Substitutions in an antibody Fv against Mmf1

The target was the mitochondrial protein Mmf1 from leotiomyceta.

Target sequence: MSKARTPIRTQKAPLPPPFLSQGMIAGDLVYCSGQVGVDPNTGKMVEGPIQNRAKQVLQNLGAVLEAGGSSLQDVVKVNIFLADMGDFTAVNEVYSSFFADPKPARTCVAVKTLPLGTDVEIECSGLVTRDNRNSRL

Starting Fv, numbered sequentially along each chain: VH: EVQLVQSGAEVKKPGSSVKVSCKASGGNLRNAENSWVRQAPGQGLEWMGGIFLLLDSLNYAQKFQGRVTITADESTSTAYMELSSLRSEDTAVYYCARIDWNGYIATLSWGQGTLVTVSS VL: NFMLTQPHSVSESPGKTVTISCTRSSGEIEMNDSYWYQQRPGSAPTTVIYRDKFRPSGVPDRFSGSIDSSSNSASLTISGLKTEDEADYYCQSDDRSTGISVFGGGTKLTVL

Here is the predicted structure of the unmutated complex.
């Protein structure tokens, strides 16, 4: 079994700081770093209601998955982190439009604080289903 | 915003050493990439080395290996660059440059520069 | 180690667009961060582009940065040139695997 792990880097998601990768390919999976609502084109947090940040988060994860030969439709596990569980319904409205059946496994919890003082962070892992890796790596 | 203030200009004799300081107002020195860049008169920018405490990273450009020492003091939020065995061609403006990380967000800062003149 | 190659000088008329290239000799420029600095005579450098394409606060949106993986290069594009853009421009690229960084030789931009 291969022990290789391959970093993912794409300009279609926020470029990573030096202490993490946007995602990693290992075996049949893409492991995505948690994303917050930063617009990859401006480098700034998206303003407005939490729905705007949640949408941007899922778009960022989608871009990392695509660069790794996966997609949002290939996601097997999602972890959602909220600053306030009172935002669950608002985030879930956005979330449900990004995933078709069968839905991925999911955890959603409230946390004390999130990076940049934001209100939502999401991470996911998805199956590699396409041979995109050669063109990116 | 992070502001970087460097120590004042120095005149040195060949064979001596110089230690330039770079004190930051704001930010967290441990989460910052601190680089030293010099510019000789009429020349371009030249990377000398950098320190990043978070990652235990300390690297020097090959040209300066053995003559340059870069350190950082978290308690005073100050980075240092020491260049030994000075020669006339080491006459330059020495800059500190810094990238402060907060998650995916980077803040970039330059010090004002420190003129080091090496003359006999 | 790697080198970054820039043209020595470029010139263009006010109101026009100029592009300054920065070609990396080895390693993938796309997998590393690129930066662009402006330096006017007698002044410290200032950052105009960081992390390939972003502008610090206060840098006009007529400055843009881009990466071309096929030519292994970064580019700084300045549209709507103004006489105040006359300066030296330096690119910088990192090597994440070694922690080394390199500056290009610089490009003198003249606005005629």
């Amino acid at each position: 079994m291969s022990k290789a792990r391959t970093p993912i880097r794409t300009q279609k998601a926020p470029l990573p700081p030096p202490f993490l990768s946007q995602g990693m390919i290992a075996g049949d999976l893409v492991y995505c770093s948690g994303q917050v609502g930063v617009d990859p084109n401006t480098g700034k947090m998206v303003e407005g209601p939490i729905q705007n940040r949640a949408k941007q988060v899922l778009q960022n994860l989608g871009a990392v998955l695509e660069a790794g030969g996966s997609s949002l439709q290939d996601v097997v596990k999602v972890n959602i982190f909220l600053a306030d569980m009172g935002d669950f319904t608002a985030v879930n409205e956005v979330y449900s439009s990004f995933f078709a059946d069968p839905k991925p496994a999911r955890t959603c919890v409230a946390v004390k604080t999130l990076p940049l003082g934001t209100d939502v962070e999401i991470e996911c892992s998805g199956l590699v289903t396409r041979d995109n890796r050669n063109s990116r790596l | 915003e992070v502001q970087l203030v460097q120590s004042g200009a120095e005149v040195k004799k060949p064979g001596s050493s110089v230690k330039v300081s770079c004190k930051a107002s704001g930010g967290n020195l441990r989460n910052a990439e601190n680089s030293w860049v010099r510019q000789a008169p009429g020349q371009g920018l030249e990377w000398m080395g950098g320190i990043f405490l978070l990652l235990d990273s300390l690297n020097y450009a090959q040209k300066f290996q053995g003559r340059v020492t870069i350190t950082a003091d978290e308690s005073t939020s100050t980075a240092y660059m020491e260049l030994s065995s000075l020669r006339s061609e080491d006459t330059a403006v020495y800059y500190c440059a810094r990238i402060d990380w907060n998650g995916y967000i980077a803040t970039l800062s330059w010090g004002q520069g420190t003129l080091v003149t090496v003359s006999s | 180690n790697f080198m970054l190659t820039q043209p020595h000088s470029v010139s263009e008329s006010p109101g026009k667009t100029v592009t300054i290239s920065c070609t990396r000799s080895s390693g993938e420029i796309e997998m590393n961060d690129s930066y662009w600095y402006q330096q006017r005579p007698g002044s410290a450098p200032t950052t105009v582009i960081y992390r390939d394409k972003f502008r610090p606060s206060g840098v006009p949106d007529r400055f843009s940065g881009s990466i071309d993986s096929s030519s292994n290069s970064a580019s700084l594009t300045i549209s709507g040139l103004k006489t105040e853009d006359e300066a030296d421009y330096y690119c910088q690229s990192d090597d994440r695997s070694t922690g080394i960084s390199v500056f290009g030789g610089g490009t003198k931009l003249t606005v005629l």

All structures were predicted, and all changes in binding were computed from them rather than measured.

Step 1 tried heavy-chain N102D/light-chain D52R. N102 had rested against target L116, while D52 had hydrogen-bonded to target Q11 and touched L15. The variant was predicted to bind worse than the starting design, which remained the incumbent. D102 only grazed L116, and R52 lost the hydrogen bond and brought a positive charge near target R9. Repulsion between the arginines was a plausible cause.

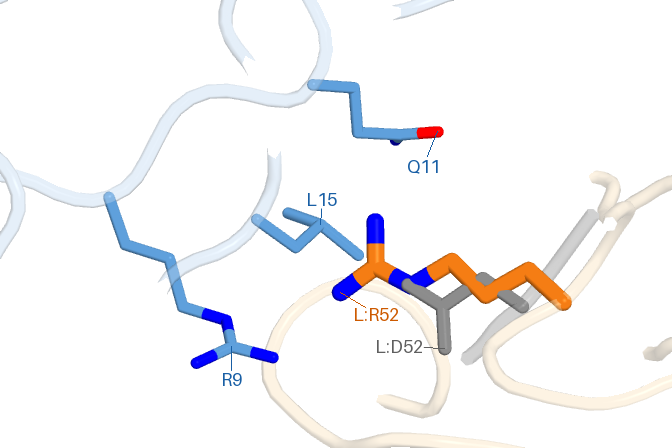
Light-chain D52R beside target R9, Q11 and L15, with the old side chain in gray, the new one in orange and target residues in blue. These views use one predicted model apiece and draw its polar contacts as dashes; the description keeps to bonds found in a majority of the models.

Step 2 combined heavy-chain E33R/light-chain D33N. The glutamate had brushed target P18, and the aspartate had formed a salt bridge with target R9. Predicted affinity decreased. The complex could not be modelled reliably, so the new contacts were unknown. Both substitutions removed a negative charge, which may have been unfavorable near R9.

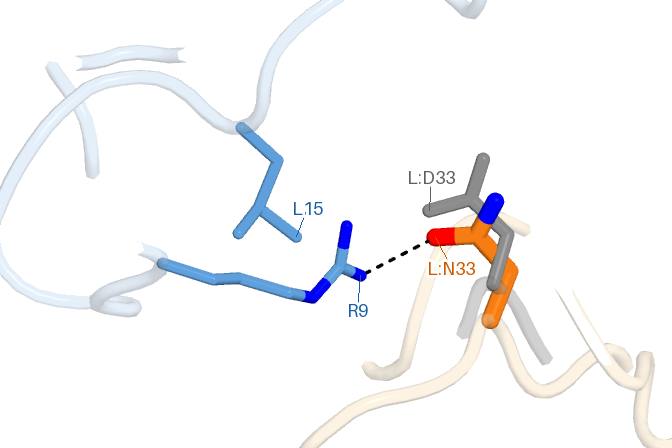
Light-chain D33N with target R9 and L15.

In step 3, the substitutions were heavy-chain W101F/light-chain M31Q. W101 had lain against target P17, P18 and F19, and M31 against target R9. The pair was predicted to be neutral and was not kept. F101 covered the same residues, whereas Q31 hardly reached R9. A smaller aromatic ring apparently sufficed for this proline-rich patch.

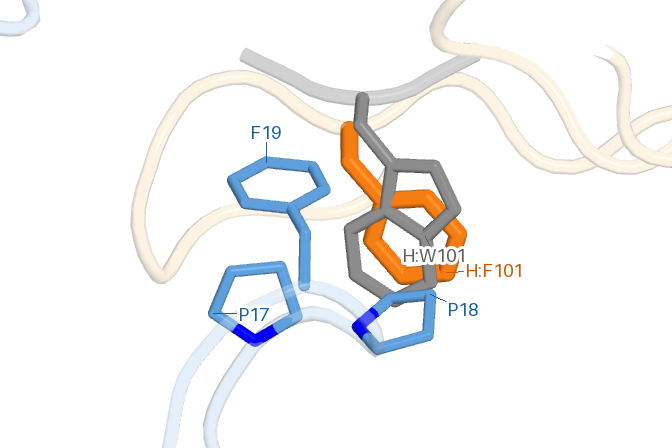
Heavy-chain W101F with target P17, P18 and F19.

Step 4 introduced heavy-chain N102F/light-chain K53Y. N102 had contacted target L116, and K53 had hydrogen-bonded to the backbone of target Q11 and P40. By the score, the variant was level with the incumbent, which stayed. F102 made little contact with L116. Y53 bonded to the backbone of target A13 and L15 and leaned on L15 and P40, but neighboring light-chain F54 lost its packing with P40 and T42. Gains and losses may have cancelled.

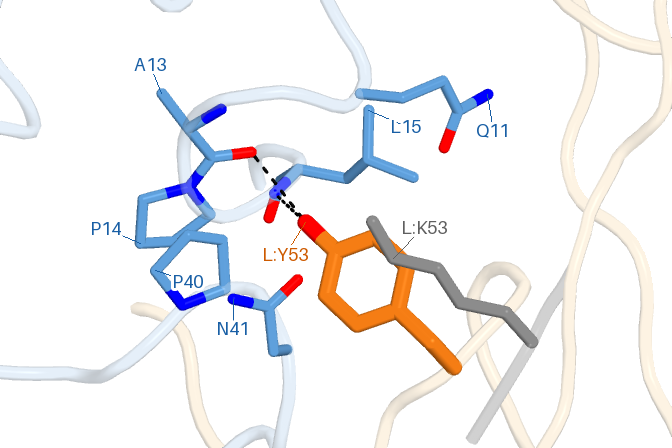
Light-chain K53Y with target Q11, A13, L15 and P40.

Step 5 tested heavy-chain N102I/light-chain E30Q. N102 had sat against target L116, and E30 had shared a backbone hydrogen bond with target R9. This design underperformed in silico. No dependable structure emerged to explain why, although removing an acidic group near R9 could have contributed.

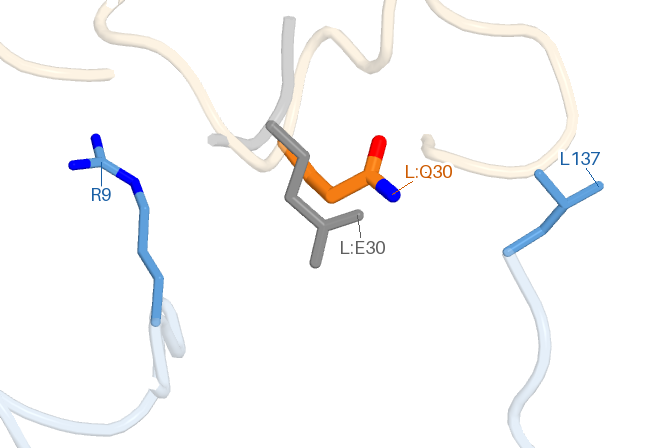
Light-chain E30Q with target R9 and L137.

Step 6 made heavy-chain W101M/light-chain R51L. W101 had covered target P17 through F19, while R51 had touched target L15 and hydrogen-bonded to the backbone of L15 and P16. The pair was predicted to be strongly deleterious. Its binding geometry was uncertain. Because phenylalanine had been tolerated at heavy-chain 101, losing the aromatic ring was one possible cause, but that could not be separated from the effect of R51L.

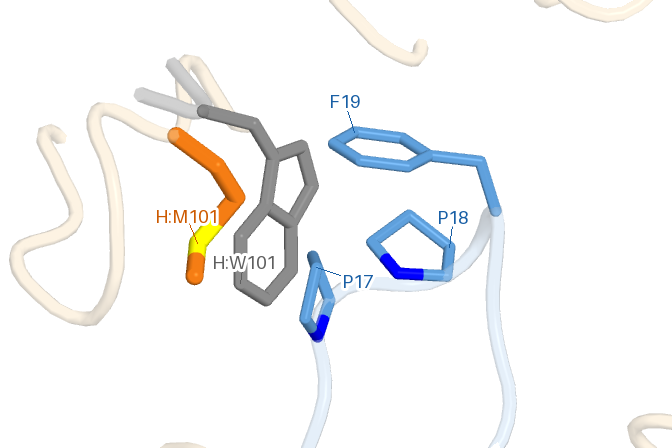
Heavy-chain W101M with target P17, P18 and F19.

Step 7 turned to light-chain E30D/F54Y. E30 had made its backbone hydrogen bond with target R9, and F54 had rested on the target loop from P40 to G43. Predicted affinity increased, and this design became the incumbent. D30 kept the bond with R9. Y54 retained the loop packing, reached target L15 and hydrogen-bonded to the backbone of L15 and P40, though heavy-chain Y104 lost its bond to target Q35. The added hydroxyl probably helped by bridging separate target loops, but D30 may also have contributed.

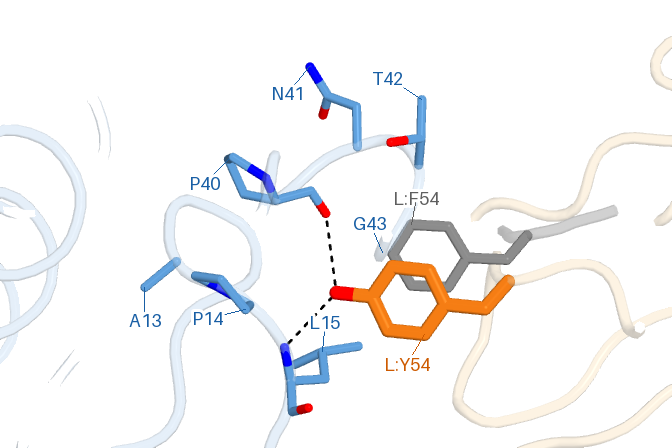
Light-chain F54Y with target L15 and P40 through G43.

Step 8 applied light-chain R51Y/D52K. In the new incumbent, both residues had touched target L15; R51 had also bonded to the backbone of target P16, and D52 had formed a salt bridge with R9 and a hydrogen bond with Q11. The variant was far inferior by the score. Y51 kept only the L15 contact, K52 scarcely met Q11, and light-chain residues 30 to 32 lost their contacts with R9. As in step 1, a positive charge at position 52 seemed to disturb the site around that arginine.

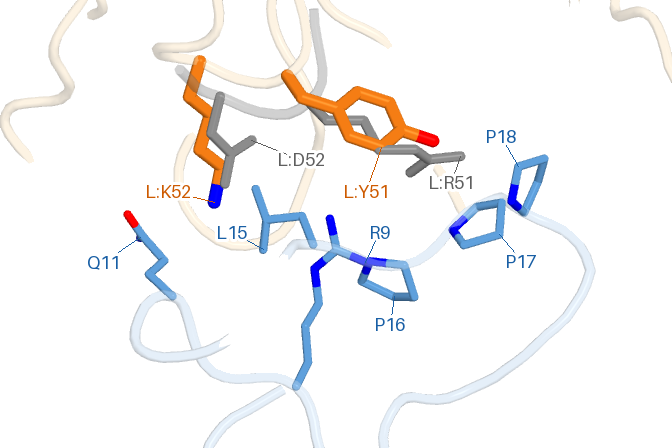
Light-chain R51Y/D52K with target R9, Q11, L15 and P16.

Step 9 examined heavy-chain N102D/I105N. By then N102 had only skimmed target L116, while I105 had packed against it. The pair was predicted to be beneficial and was carried forward. Both new residues made only slight contact with L116, and light-chain R51 lost its packing with target L15. The contacts did not explain the gain. Still, the presence of N102D here pointed to D52R as the likelier problem in step 1.

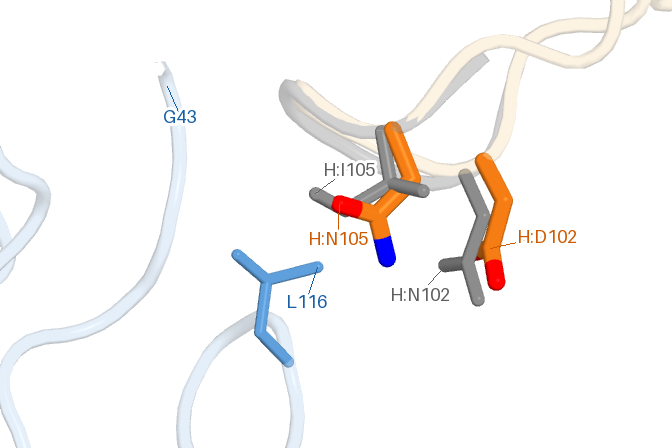
Heavy-chain N102D/I105N with target G43 and L116.

Step 10 tried light-chain N32D/K53F. N32 had shared a backbone hydrogen bond with target R9, and K53 had hydrogen-bonded to target Q11 and P40. Predicted affinity decreased sharply. D32 preserved the backbone bond, but F53 merely lay against Q11 and L15, and light-chain D52 lost its salt bridge with R9. Since tyrosine had been tolerated in step 4, position 53 may have needed a side chain able to donate hydrogen bonds, although N32D could have shared the blame.

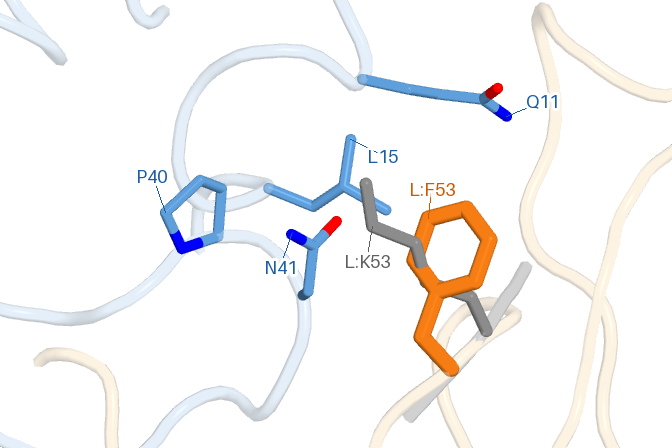
Light-chain K53F with target Q11, L15, P40 and N41.

Step 11 paired heavy-chain W101F/light-chain M31E. W101 had spanned target P17, P18 and F19, and M31 had leaned on target R9. The variant was predicted to bind about as well as the incumbent and was set aside. F101 held P18 and F19 but not P17, while E31 formed a salt bridge with target R136. A new ion pair need not bring a net gain, since charged groups give up favorable interactions with water to form one.

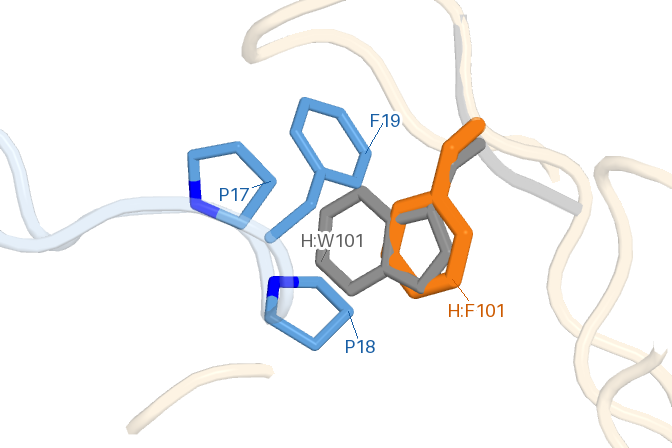
Heavy-chain W101F beside target P17, P18 and F19.

In step 12, the substitutions were light-chain D33E/R51M. D33 had formed a salt bridge with target R9. R51 had bonded to the backbone of target P16 and touched P16 and P17, but its charge had also sat near R9. The outcome was predicted to be neutral, leaving the incumbent in place. E33 only brushed R9 and P16, and M51 settled against L15 and P16. Relief of repulsion may have offset the lost polar contacts.

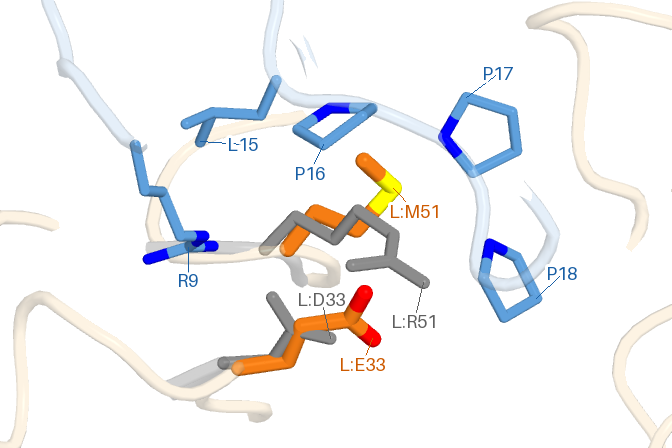
Light-chain D33E/R51M with target R9, L15, P16 and P17.

Step 13 tested light-chain D30E/Y54F, restoring the starting residues. D30 had made a backbone hydrogen bond with target R9, and Y54 had bonded to the backbone of target L15 and P40 while touching L15 and N41 through G43. The design underperformed badly in silico. F54 lost those hydrogen bonds and the N41 contact, E30 hardly met R9, and light-chain N32 lost its backbone bond with R9. This supported step 7 without showing which substitution mattered more.

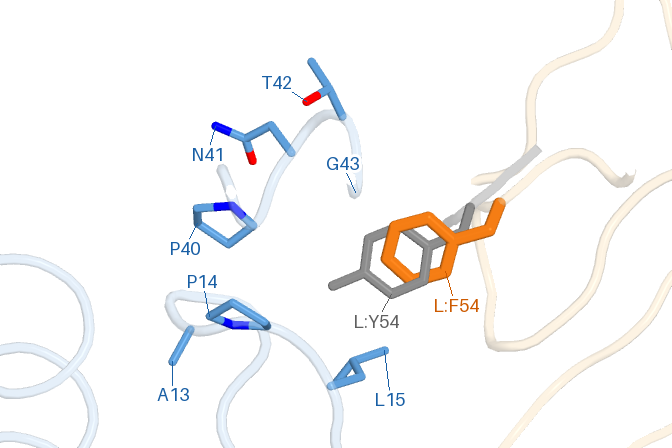
Light-chain Y54F with target L15 and P40 through G43.

Step 14 introduced heavy-chain D102T/light-chain R51Y. D102 had grazed target L116, and R51 had contacted target P16 and P17, with a hydrogen bond to the P16 backbone. The variant was inferior by the score. T102 remained peripheral, and Y51 touched P16 without bonding to it, while heavy-chain Y104 gained packing with target L20 and P115. Given the tolerance for methionine, a rigid ring may have suited position 51 less than a flexible chain, though losing the charge of D102 was another candidate.

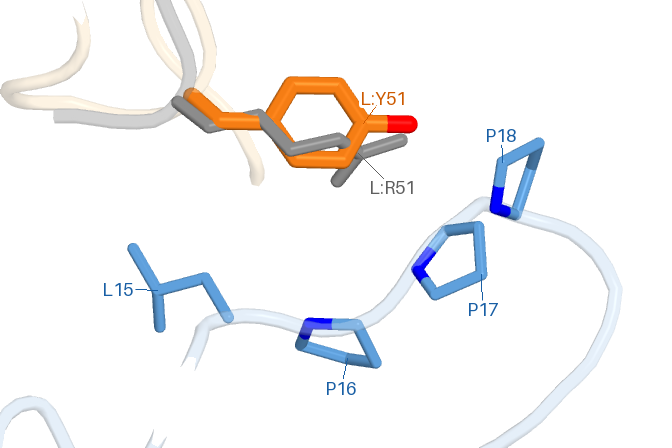
Light-chain R51Y with target L15 through P18.

Step 15 combined heavy-chain Y104W/light-chain D52R. Y104 had nestled against target P14, P16 and P17, and D52 had engaged target R9, Q11 and L15. The result was predicted to bind much worse. W104 added contacts with L15 and L20, but R52 replaced the salt bridge with a like charge near R9, and light-chain D30 and N32 lost their backbone bonds to that residue. The charge reversal probably outweighed any benefit from extra packing.

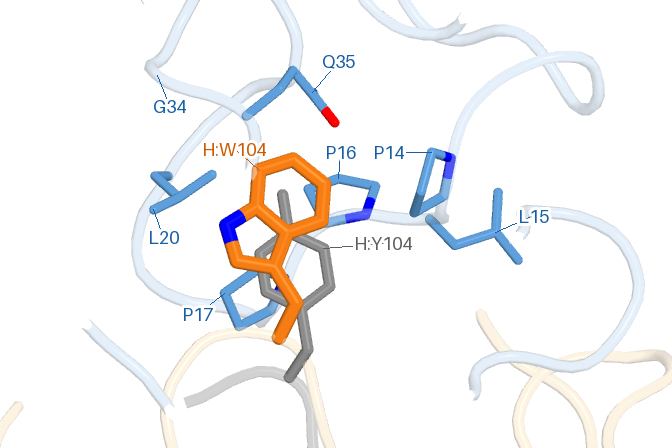
Heavy-chain Y104W with target P14 through P17 and L20.

Step 16 made light-chain N32H/Y54F. N32 had formed a backbone hydrogen bond with target R9, and Y54 had linked the backbones of target L15 and P40. The pair was predicted to be highly deleterious. H32 kept its bond, whereas F54 again lost its hydrogen bonds and its contact with target N41. A large drop with D30 still present strengthened the case for the tyrosine hydroxyl, although a cost from histidine could not be excluded.

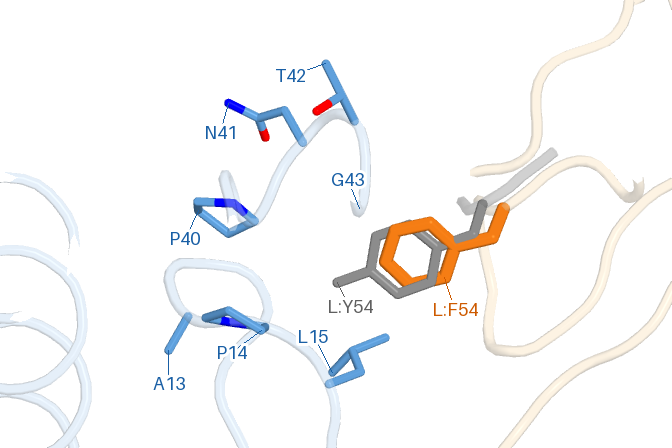
Light-chain Y54F beside target L15, P40 and N41.

Step 17 examined heavy-chain G103Y/light-chain D94E. G103 had lightly touched target P17 and F19, and D94 had made no consistent contact with the target. The variant outperformed the incumbent in silico and replaced it. Y103 packed against target V36, P115 and L116 and hydrogen-bonded to the backbone of G34, while heavy-chain Y104 and light-chain R96 gained contacts with target L20. E94 still had no lasting contact. Tyrosine probably helped by filling space that glycine had left empty, although an indirect effect of D94E remained possible.

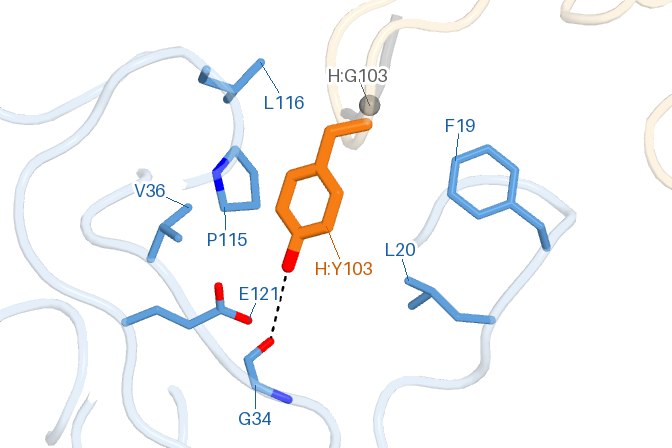
Heavy-chain G103Y with target G34, V36, P115 and L116.

The design from step 17 was the best overall and was predicted to bind far better than the start, with a confidently modelled interface. It carried heavy-chain N102D/G103Y/I105N and light-chain E30D/F54Y/D94E.

Final Fv: VH: EVQLVQSGAEVKKPGSSVKVSCKASGGNLRNAENSWVRQAPGQGLEWMGGIFLLLDSLNYAQKFQGRVTITADESTSTAYMELSSLRSEDTAVYYCARIDWDYYNATLSWGQGTLVTVSS VL: NFMLTQPHSVSESPGKTVTISCTRSSGEIDMNDSYWYQQRPGSAPTTVIYRDKYRPSGVPDRFSGSIDSSSNSASLTISGLKTEDEADYYCQSEDRSTGISVFGGGTKLTVL

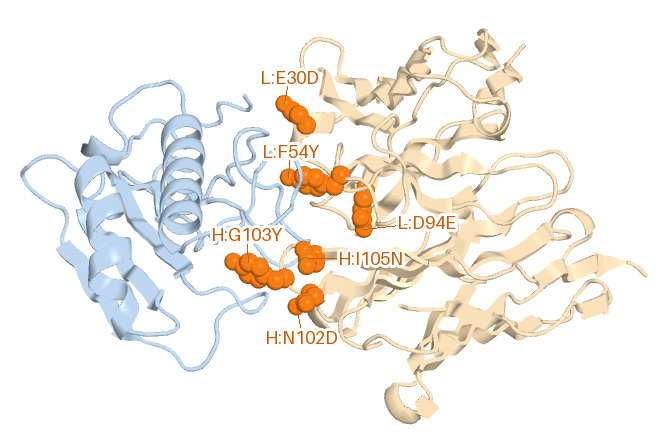
The whole final complex, with the target in pale blue, the Fv in pale orange and side chains that differ from the start as orange spheres.

Taken together, the predictions favored an aromatic and hydrophobic heavy-chain surface over the target's proline-rich loop from P14 to L20. Heavy-chain F52, L54, L55, W101 and Y104 supplied it, and phenylalanine was tolerated at 101. Tyrosine at heavy-chain 103 extended that surface to target V36, P115 and L116. Polar residues were favored as a pair at heavy-chain 102 and 105, for reasons the contacts did not reveal.

On the light chain, the predictions favored an acidic setting for target R9, with aspartates at 30, 33 and especially 52, and backbone hydrogen bonds at 30 and 32. They also favored hydrogen-bond donors facing target Q11, L15 and P40: lysine or tyrosine at light-chain 53, and tyrosine at 54. Light-chain 31 was permissive, and 51 accepted arginine or, alongside D33E, methionine.

The clearest things to avoid were a positive charge at light-chain 52 and loss of the hydroxyl at light-chain 54. Weaker evidence argued against tyrosine or leucine at light-chain 51, phenylalanine at light-chain 53, neutral amides at light-chain 30 and 33, and methionine at heavy-chain 101. Because every step changed a pair of residues, each of these single-position preferences remained an inference.